Nanobody design against a TusA family sulfurtransferase

A leucine on one of the target's helices offers its branched, nonpolar side chain to the aromatic rings of a nanobody. The target is a sulfurtransferase TusA family protein from an Anaerolineae bacterium, and the binder is a VHH of 116 residues. All structures and binding outcomes here are computational estimates, and none has been measured.

Target sequence: MERKTQVETEASQSVFGANVFCDVGGKCCADGPIEEISALMRNLEPGQTLEVRATHVSVMADLGPWTRLTGNEIVQHENDRYLLRRGG

Starting binder: QVQLQESGGGLVQAGGSLRLSCAASGNISSDAPMGWYRQAPGKEREFVAGIEGVGTFYADSVKGRFTISRDNAKNTVYLQMNSLKPEDTAVYYCAAFSFSRNGLYWGQGTQVTVSS

Predicted starting complex, target first:
Amino acid sequence: MERKTQVETEASQSVFGANVFCDVGGKCCADGPIEEISALMRNLEPGQTLEVRATHVSVMADLGPWTRLTGNEIVQHENDRYLLRRGG
Amino acid sequence: QVQLQESGGGLVQAGGSLRLSCAASGNISSDAPMGWYRQAPGKEREFVAGIEGVGTFYADSVKGRFTISRDNAKNTVYLQMNSLKPEDTAVYYCAAFSFSRNGLYWGQGTQVTVSS
């Protein structure tokens, strides 16, 4: 599987034990990190999780409300890491 | 840029109904995630309802009483609030997410007051 070691590497970088891990780093919202997160969330089955690392204040401010508006939820948040769960 | 204009707030007796509207203008698609948050004095802003595509989502405290809907021709989202309780008293804010612009946008809010 060369679905690039991205999925396996991303999961191995997770501190919450998420199904997928995505590090958007210090990207601001204008760089499109929430589009990237949205694409990963759409590929999950309901109940599966995505861990996001985000350090830019604009992403930190928008991620929570965006998650709820799209029917998903943040189930854990520590420091710069957010565990998102795909809703139904 | 994206602008959101809420309307429909007001004073209503407990058990009554209100319908809020949020008209969106600017660069926001008709299928963008949109919804409602509310904030009572001294409390944190809390999620009320969201809509994305055909999906609708609700906070547990309003399920069965509130209904979110969208009129794509008018780029307007509605919140029908039935069986209102004094605990629903808050400023209600419309929110919308634009992928093409800079994320999340908020309206100025509309006051809903439910008297017992």

Numbering runs sequentially along each chain and follows no antibody scheme. That leucine is target L69. In the starting model, binder framework residues Y37, F47 and W106 cover the helical face formed by target P65, R68 and L69, with Y37 hydrogen-bonding to the P65 backbone. Binder F57 lies across target L69, T70 and G71, while binder P33 and E52 also meet T70. In CDR3, F97 rests against target I34 and W66, F99 against target E35 and S38, and L104 against target D62 and P65. Each round is built on, and compared with, the best design so far, called the working design.

Round 1 makes the replacement G50T in CDR2, and the modelled interface deteriorates sharply. The glycine only grazes target L69, and with threonine there the binder cannot be placed with confidence. A branched side chain may take up room that the target helix needs.

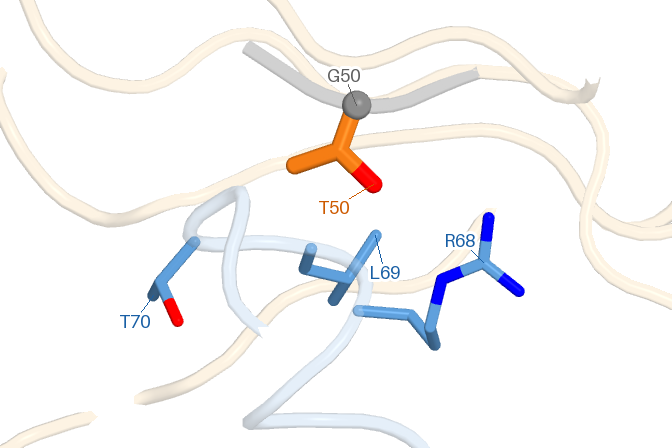
G50T is laid onto the earlier pose near target R68, L69 and T70, with the old residue in gray, the new side chain in orange and target residues in blue. Here and below, any dashes link polar atoms that lie close in one sampled model; a bond that most other predictions lack is treated as absent in the text.

Round 2 combines F97M and N102I in CDR3, a pair computed to be strongly unfavorable. Methionine keeps the ring's contact with target W66 but loses target I34. Binder position 102 stays at the fringe of target C29 and A30, adding only a faint touch of D62. Thinner hydrophobic cover may contribute, though this round cannot separate the replacements.

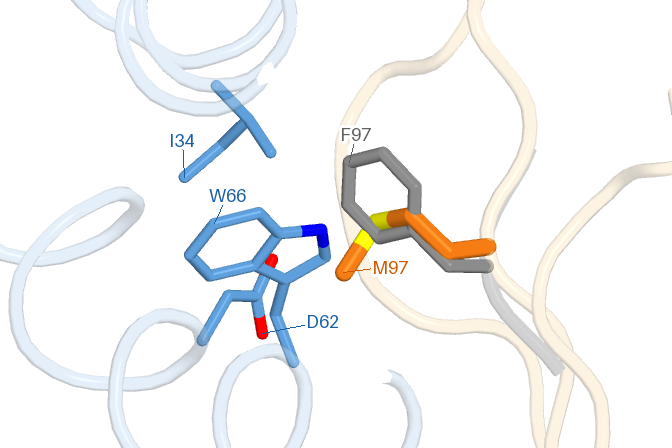
F97M is shown with target I34, D62 and W66.

With F57M and G103D in round 3, the modelled interface deteriorates. In CDR2, M57 gives up target L69 and T70 and keeps G71. In CDR3, G103 brushes target D62, whereas D103 brushes target P65. The binder shifts: its Y37 loses the hydrogen bond and its hold on target P65 and L69, while its P33 reaches L69, its F97 reaches P65 and its E52 hydrogen-bonds to target S38. Either the missing ring or a new negative charge near D62 could be responsible.

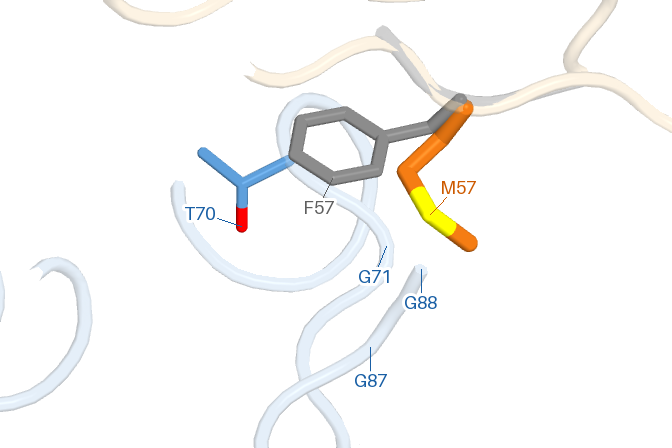
F57M appears with target T70, G71, G87 and G88, the old binder laid onto the new pose.

Round 4 takes F97M alone, and it is computed to be unfavorable. Methionine still meets target I34 and W66, although binder F57 slips off target L69. A flexible chain probably fills this nonpolar patch less well than a flat ring. The penalty is smaller than in round 2, suggesting that N102I adds a cost there.

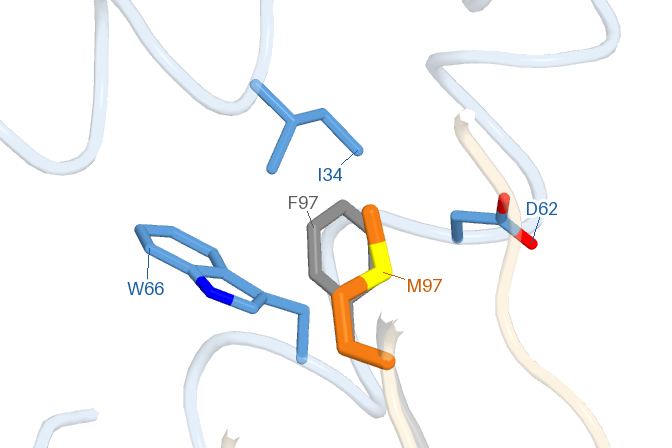
F97M sits beside target I34, D62 and W66.

Round 5 pairs I51P with L104R, and the modelled interface deteriorates greatly. Beforehand, I51 in CDR2 hardly reaches target L69, while binder L104 lies against target D62 and P65 and hydrogen-bonds to D62 through its own backbone. The variant has no reliable placement. Proline could distort the strand, or arginine could suit the leucine's position poorly.

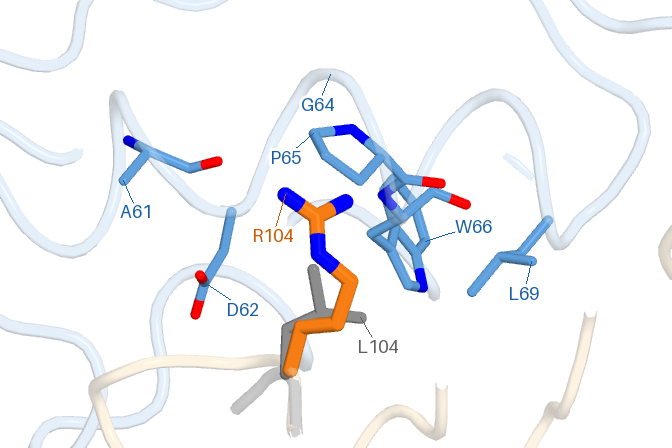
L104R is laid onto the earlier pose among target D62, P65, W66 and L69.

M34L and L104Y, in round 6, are computed to be highly unfavorable. M34 in CDR1 has only marginal contact with target L69, and the variant again yields no trustworthy complex from which to read new contacts. Losing binder L104 is common to this round and the previous one, which hints that the surface at target D62 and P65 prefers a medium-sized aliphatic side chain. Neither round isolates it.

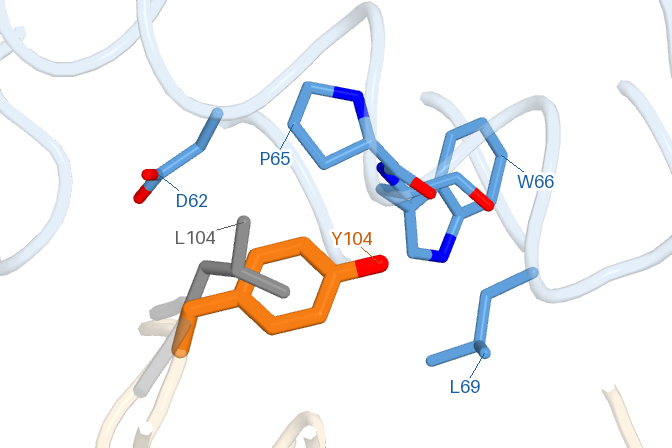
L104Y is drawn with target D62, P65, W66 and L69.

Round 7 introduces F99N, and the modelled interface holds about level. The ring's contacts with target E35 and S38 disappear and asparagine finds no lasting partner, while binder N102 settles against target A30. Phenylalanine seems to add little at this polar edge, or the new contact makes up for it. The starting sequence remains the working design.

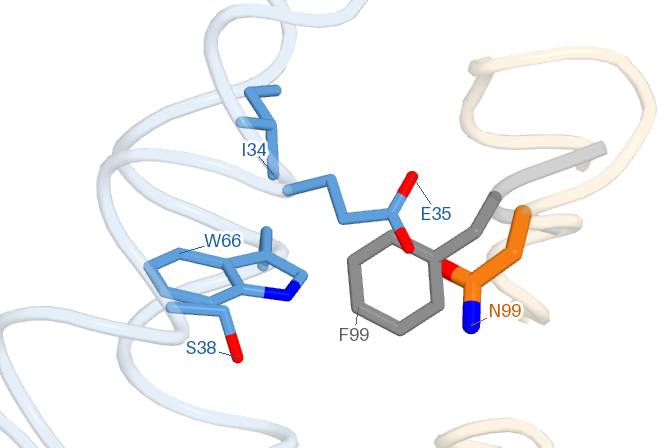
F99N is shown near target I34, E35, S38 and W66.

Round 8 introduces G103R, and the modelled interface improves. Where glycine scarcely reaches target D62, arginine forms a salt bridge with it and also leans on target C29. Neighboring binder N102 gains contact with C29 too. The likely benefit is a long, positive side chain that pairs with the carboxylate and gives the loop more surface to rest on. G103R enters the working design.

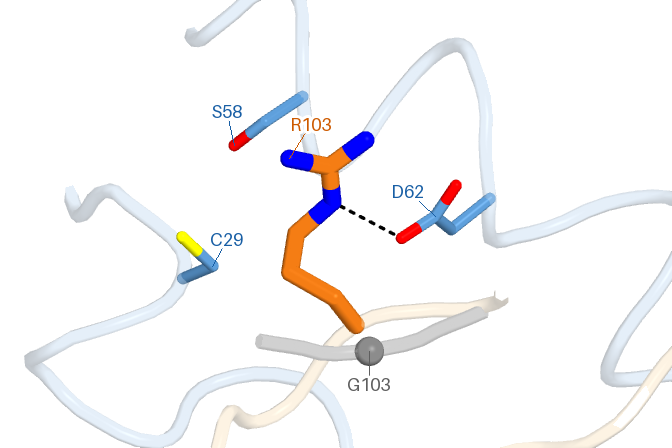
G103R appears with target C29, S58 and D62.

F57Y, in round 9, is computed to be roughly neutral. Tyrosine stays over target T70 and G71 but lacks phenylalanine's contact with target L69. That contact appears dispensable when a similar ring covers the end of the helix. The working design keeps F57.

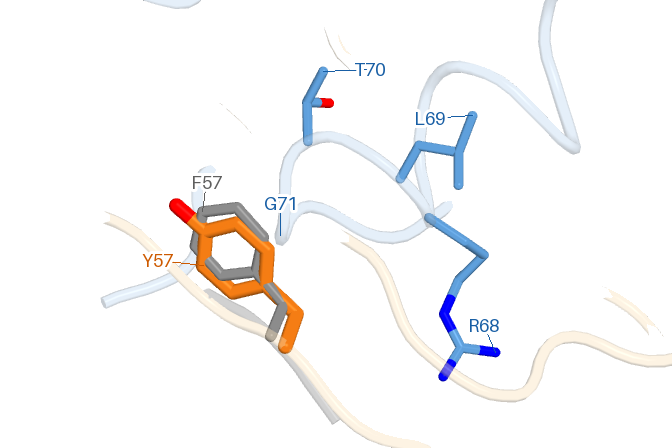
F57Y is drawn beside target R68, L69, T70 and G71.

Round 10 brings F57H and N102I, and the modelled interface deteriorates markedly. Histidine retains target T70 and G71 and leaves L69. In the working design, N102 now hydrogen-bonds to the backbone of target C29 and G32. Isoleucine touches both residues but makes neither bond, and binder R103 also loses C29. Leaving those backbone groups without a polar partner is a plausible cost, though the histidine may share the blame.

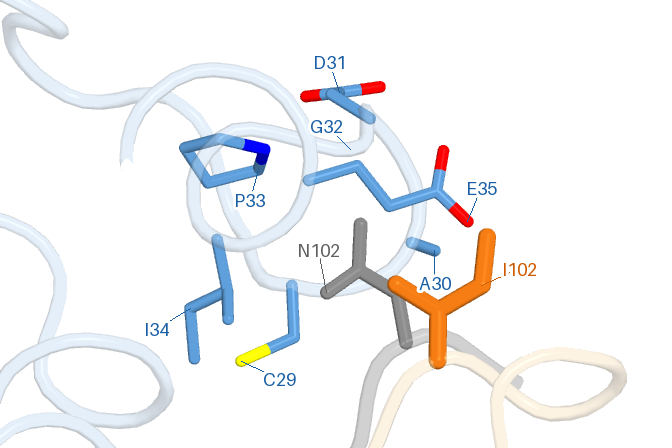
N102I is shown along the target stretch from C29 to E35.

Round 11 tests I51T, which leaves the modelled interface essentially unchanged. Both residues merely skim target L69, so this side chain probably has little part in recognition. The replacement is not carried forward.

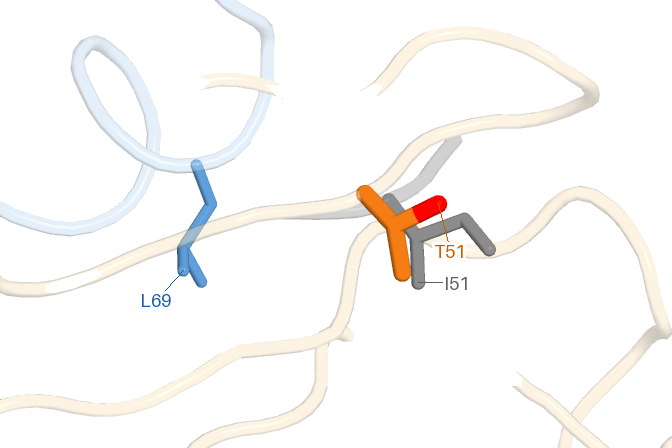
I51T appears with target L69.

In round 12, G50R is computed to be very unfavorable. Arginine goes well beyond glycine's glancing contact, lying on target L69 and hydrogen-bonding to the backbone of target R68 and L69, but the binder moves. Its P33 and E52 leave target T70, and its F47 leaves L69. In exchange, its P33 meets L69, its Y37 bonds to the L69 backbone and its F97 reaches T70. Together with round 1, this suggests that glycine's lack of a side chain lets the helix seat well, and that new hydrogen bonds do not repay the displacement.

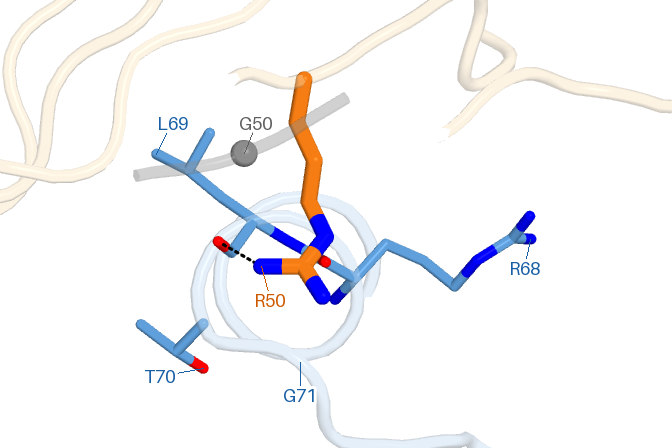
G50R is drawn with target R68, L69, T70 and G71.

Round 13 makes F57V, and the modelled interface deteriorates. Valine reaches only target G71, losing L69 and T70 as methionine does in round 3. Since tyrosine is tolerated without L69, the loss of broad ring contact over T70 is the likelier cause.

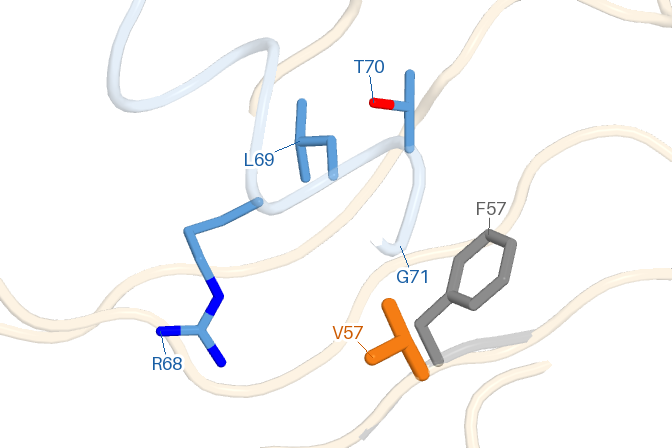
F57V sits near target R68, L69, T70 and G71.

F57T and L104E together, in round 14, are computed to be strongly unfavorable. No dependable arrangement emerges, so the fate of the ring's contacts with target L69 to G71, and of the leucine's with target D62 and P65, cannot be read. Threonine is as short as valine, and glutamate would bring negative charge toward D62. Both may hurt.

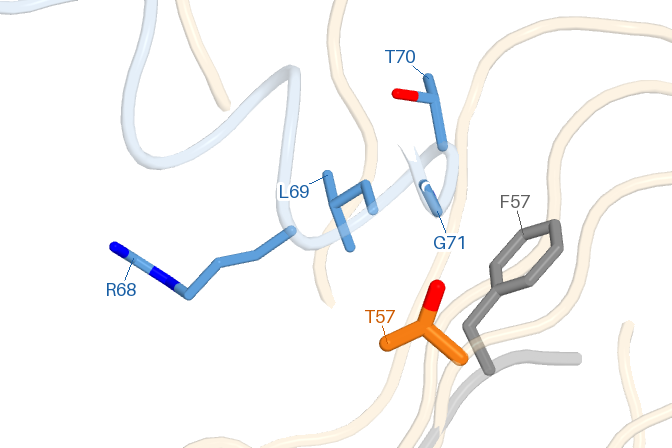
F57T is shown with target R68, L69, T70 and G71.

Round 15 combines F57L with N102A, and the modelled interface deteriorates severely. The binder's position on the target becomes uncertain. Leucine removes the ring over target L69 to G71, and alanine removes the amide beside the backbone of target C29 and G32. Weakening both sides of the site at once may explain the size of the loss.

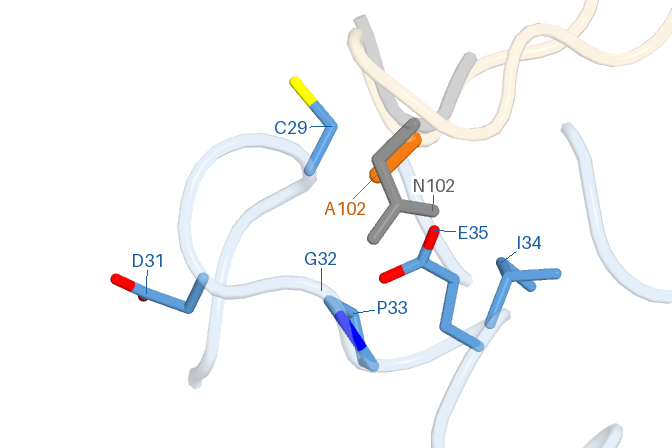
N102A is laid onto the earlier pose beside target C29, G32, I34 and E35.

With M34I in round 16, the modelled interface stays much the same. This binder position remains at the very edge of contact with target L69. Binder R103 adds close contact with target D62, to no evident advantage, and the working design retains M34.

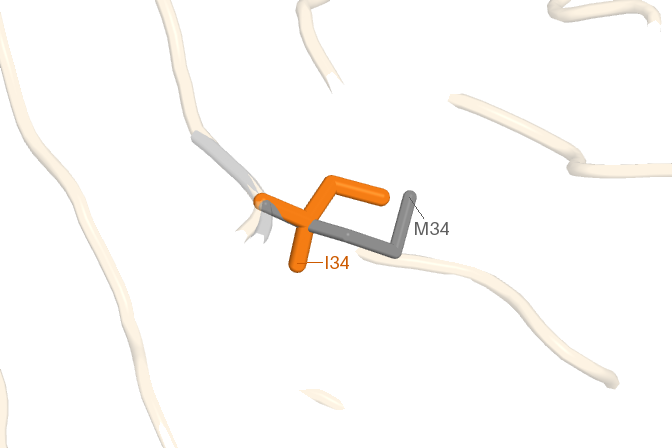
M34I is shown with no target residue close enough to draw.

Round 17 makes N102S, computed to be about neutral. Serine keeps the contact and backbone hydrogen bond at target C29, lets go of target G32 and gains a hydrogen bond to target E35. One small polar side chain apparently substitutes for another by trading partners. N102 stays in the working design.

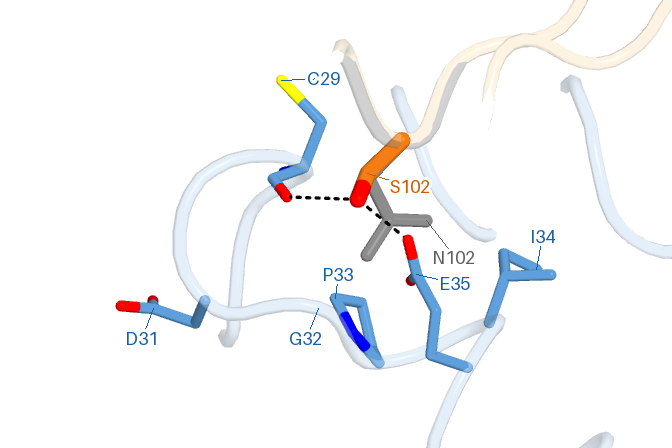
N102S appears beside target C29, G32, I34 and E35.

Round 18 joins F57H to F97M, and the pair is computed to be unfavorable. Histidine keeps target T70 and G71 but not L69, and methionine keeps target I34 and W66. Binder F99 gains target I34, while binder R103 loses target C29. F97M is already unfavorable alone, so the histidine's share is unclear. The milder result compared with round 10 again points toward a cost for N102I.

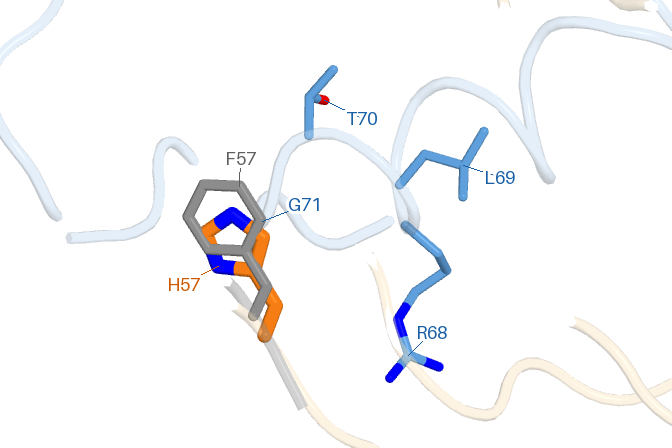
F57H is drawn near target R68, L69, T70 and G71.

Round 19 combines F99H and N102D, and the modelled interface improves. F99 by now only brushes target E35, whereas histidine rests against it and forms a hydrogen bond. D102 stays against target C29 and G32, adds target I34, and exchanges the asparagine's hydrogen bonds for bonds to the backbone of target I34 and E35. Backbone NH groups near the start of a helix are good partners for a carboxylate, which may outweigh the like charge of E35 close by. Histidine might also ease that repulsion, but neither replacement is tested alone. Both are kept.

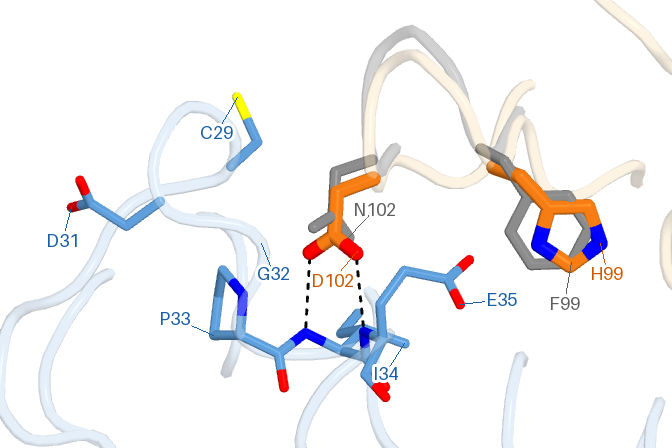
N102D and F99H are shown with target C29, G32, I34 and E35.

The best design overall carries F99H, N102D and G103R, all in CDR3. Its interface is predicted with confidence and is computed to be far more favorable than that of the starting binder.

Final binder: QVQLQESGGGLVQAGGSLRLSCAASGNISSDAPMGWYRQAPGKEREFVAGIEGVGTFYADSVKGRFTISRDNAKNTVYLQMNSLKPEDTAVYYCAAFSHSRDRLYWGQGTQVTVSS

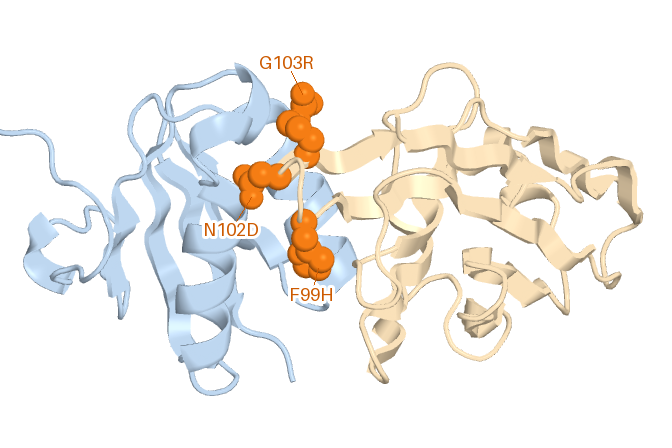
The whole final complex shows the target in pale blue and the binder in pale orange, with side chains that differ from the start as orange spheres.

The predictions favor a binder that covers the target's helical face from P65 to T70 with aromatic and aliphatic side chains. Binder Y37, F47 and W106 supply much of that cover, with binder P33 and E52 at T70, although none of these is varied. Binder position 57 does best with phenylalanine or tyrosine over target T70 and G71, position 97 with phenylalanine against target I34 and W66, and position 50 with glycine. Binder L104 appears worth keeping, though it is only ever replaced alongside another residue.

Beside this patch, the predictions favor polar partners from CDR3: arginine at 103 for target D62, and a small hydrogen-bonding residue at 102 for the target backbone between C29 and E35, the best combination seen being aspartate with histidine at 99 facing E35. They disfavor added bulk at binder position 50, a short side chain at 57 and methionine at 97. On the weaker evidence of paired replacements, they also disfavor a nonpolar residue at 102, an acid at 103, proline at 51, and a charged or aromatic residue at 104.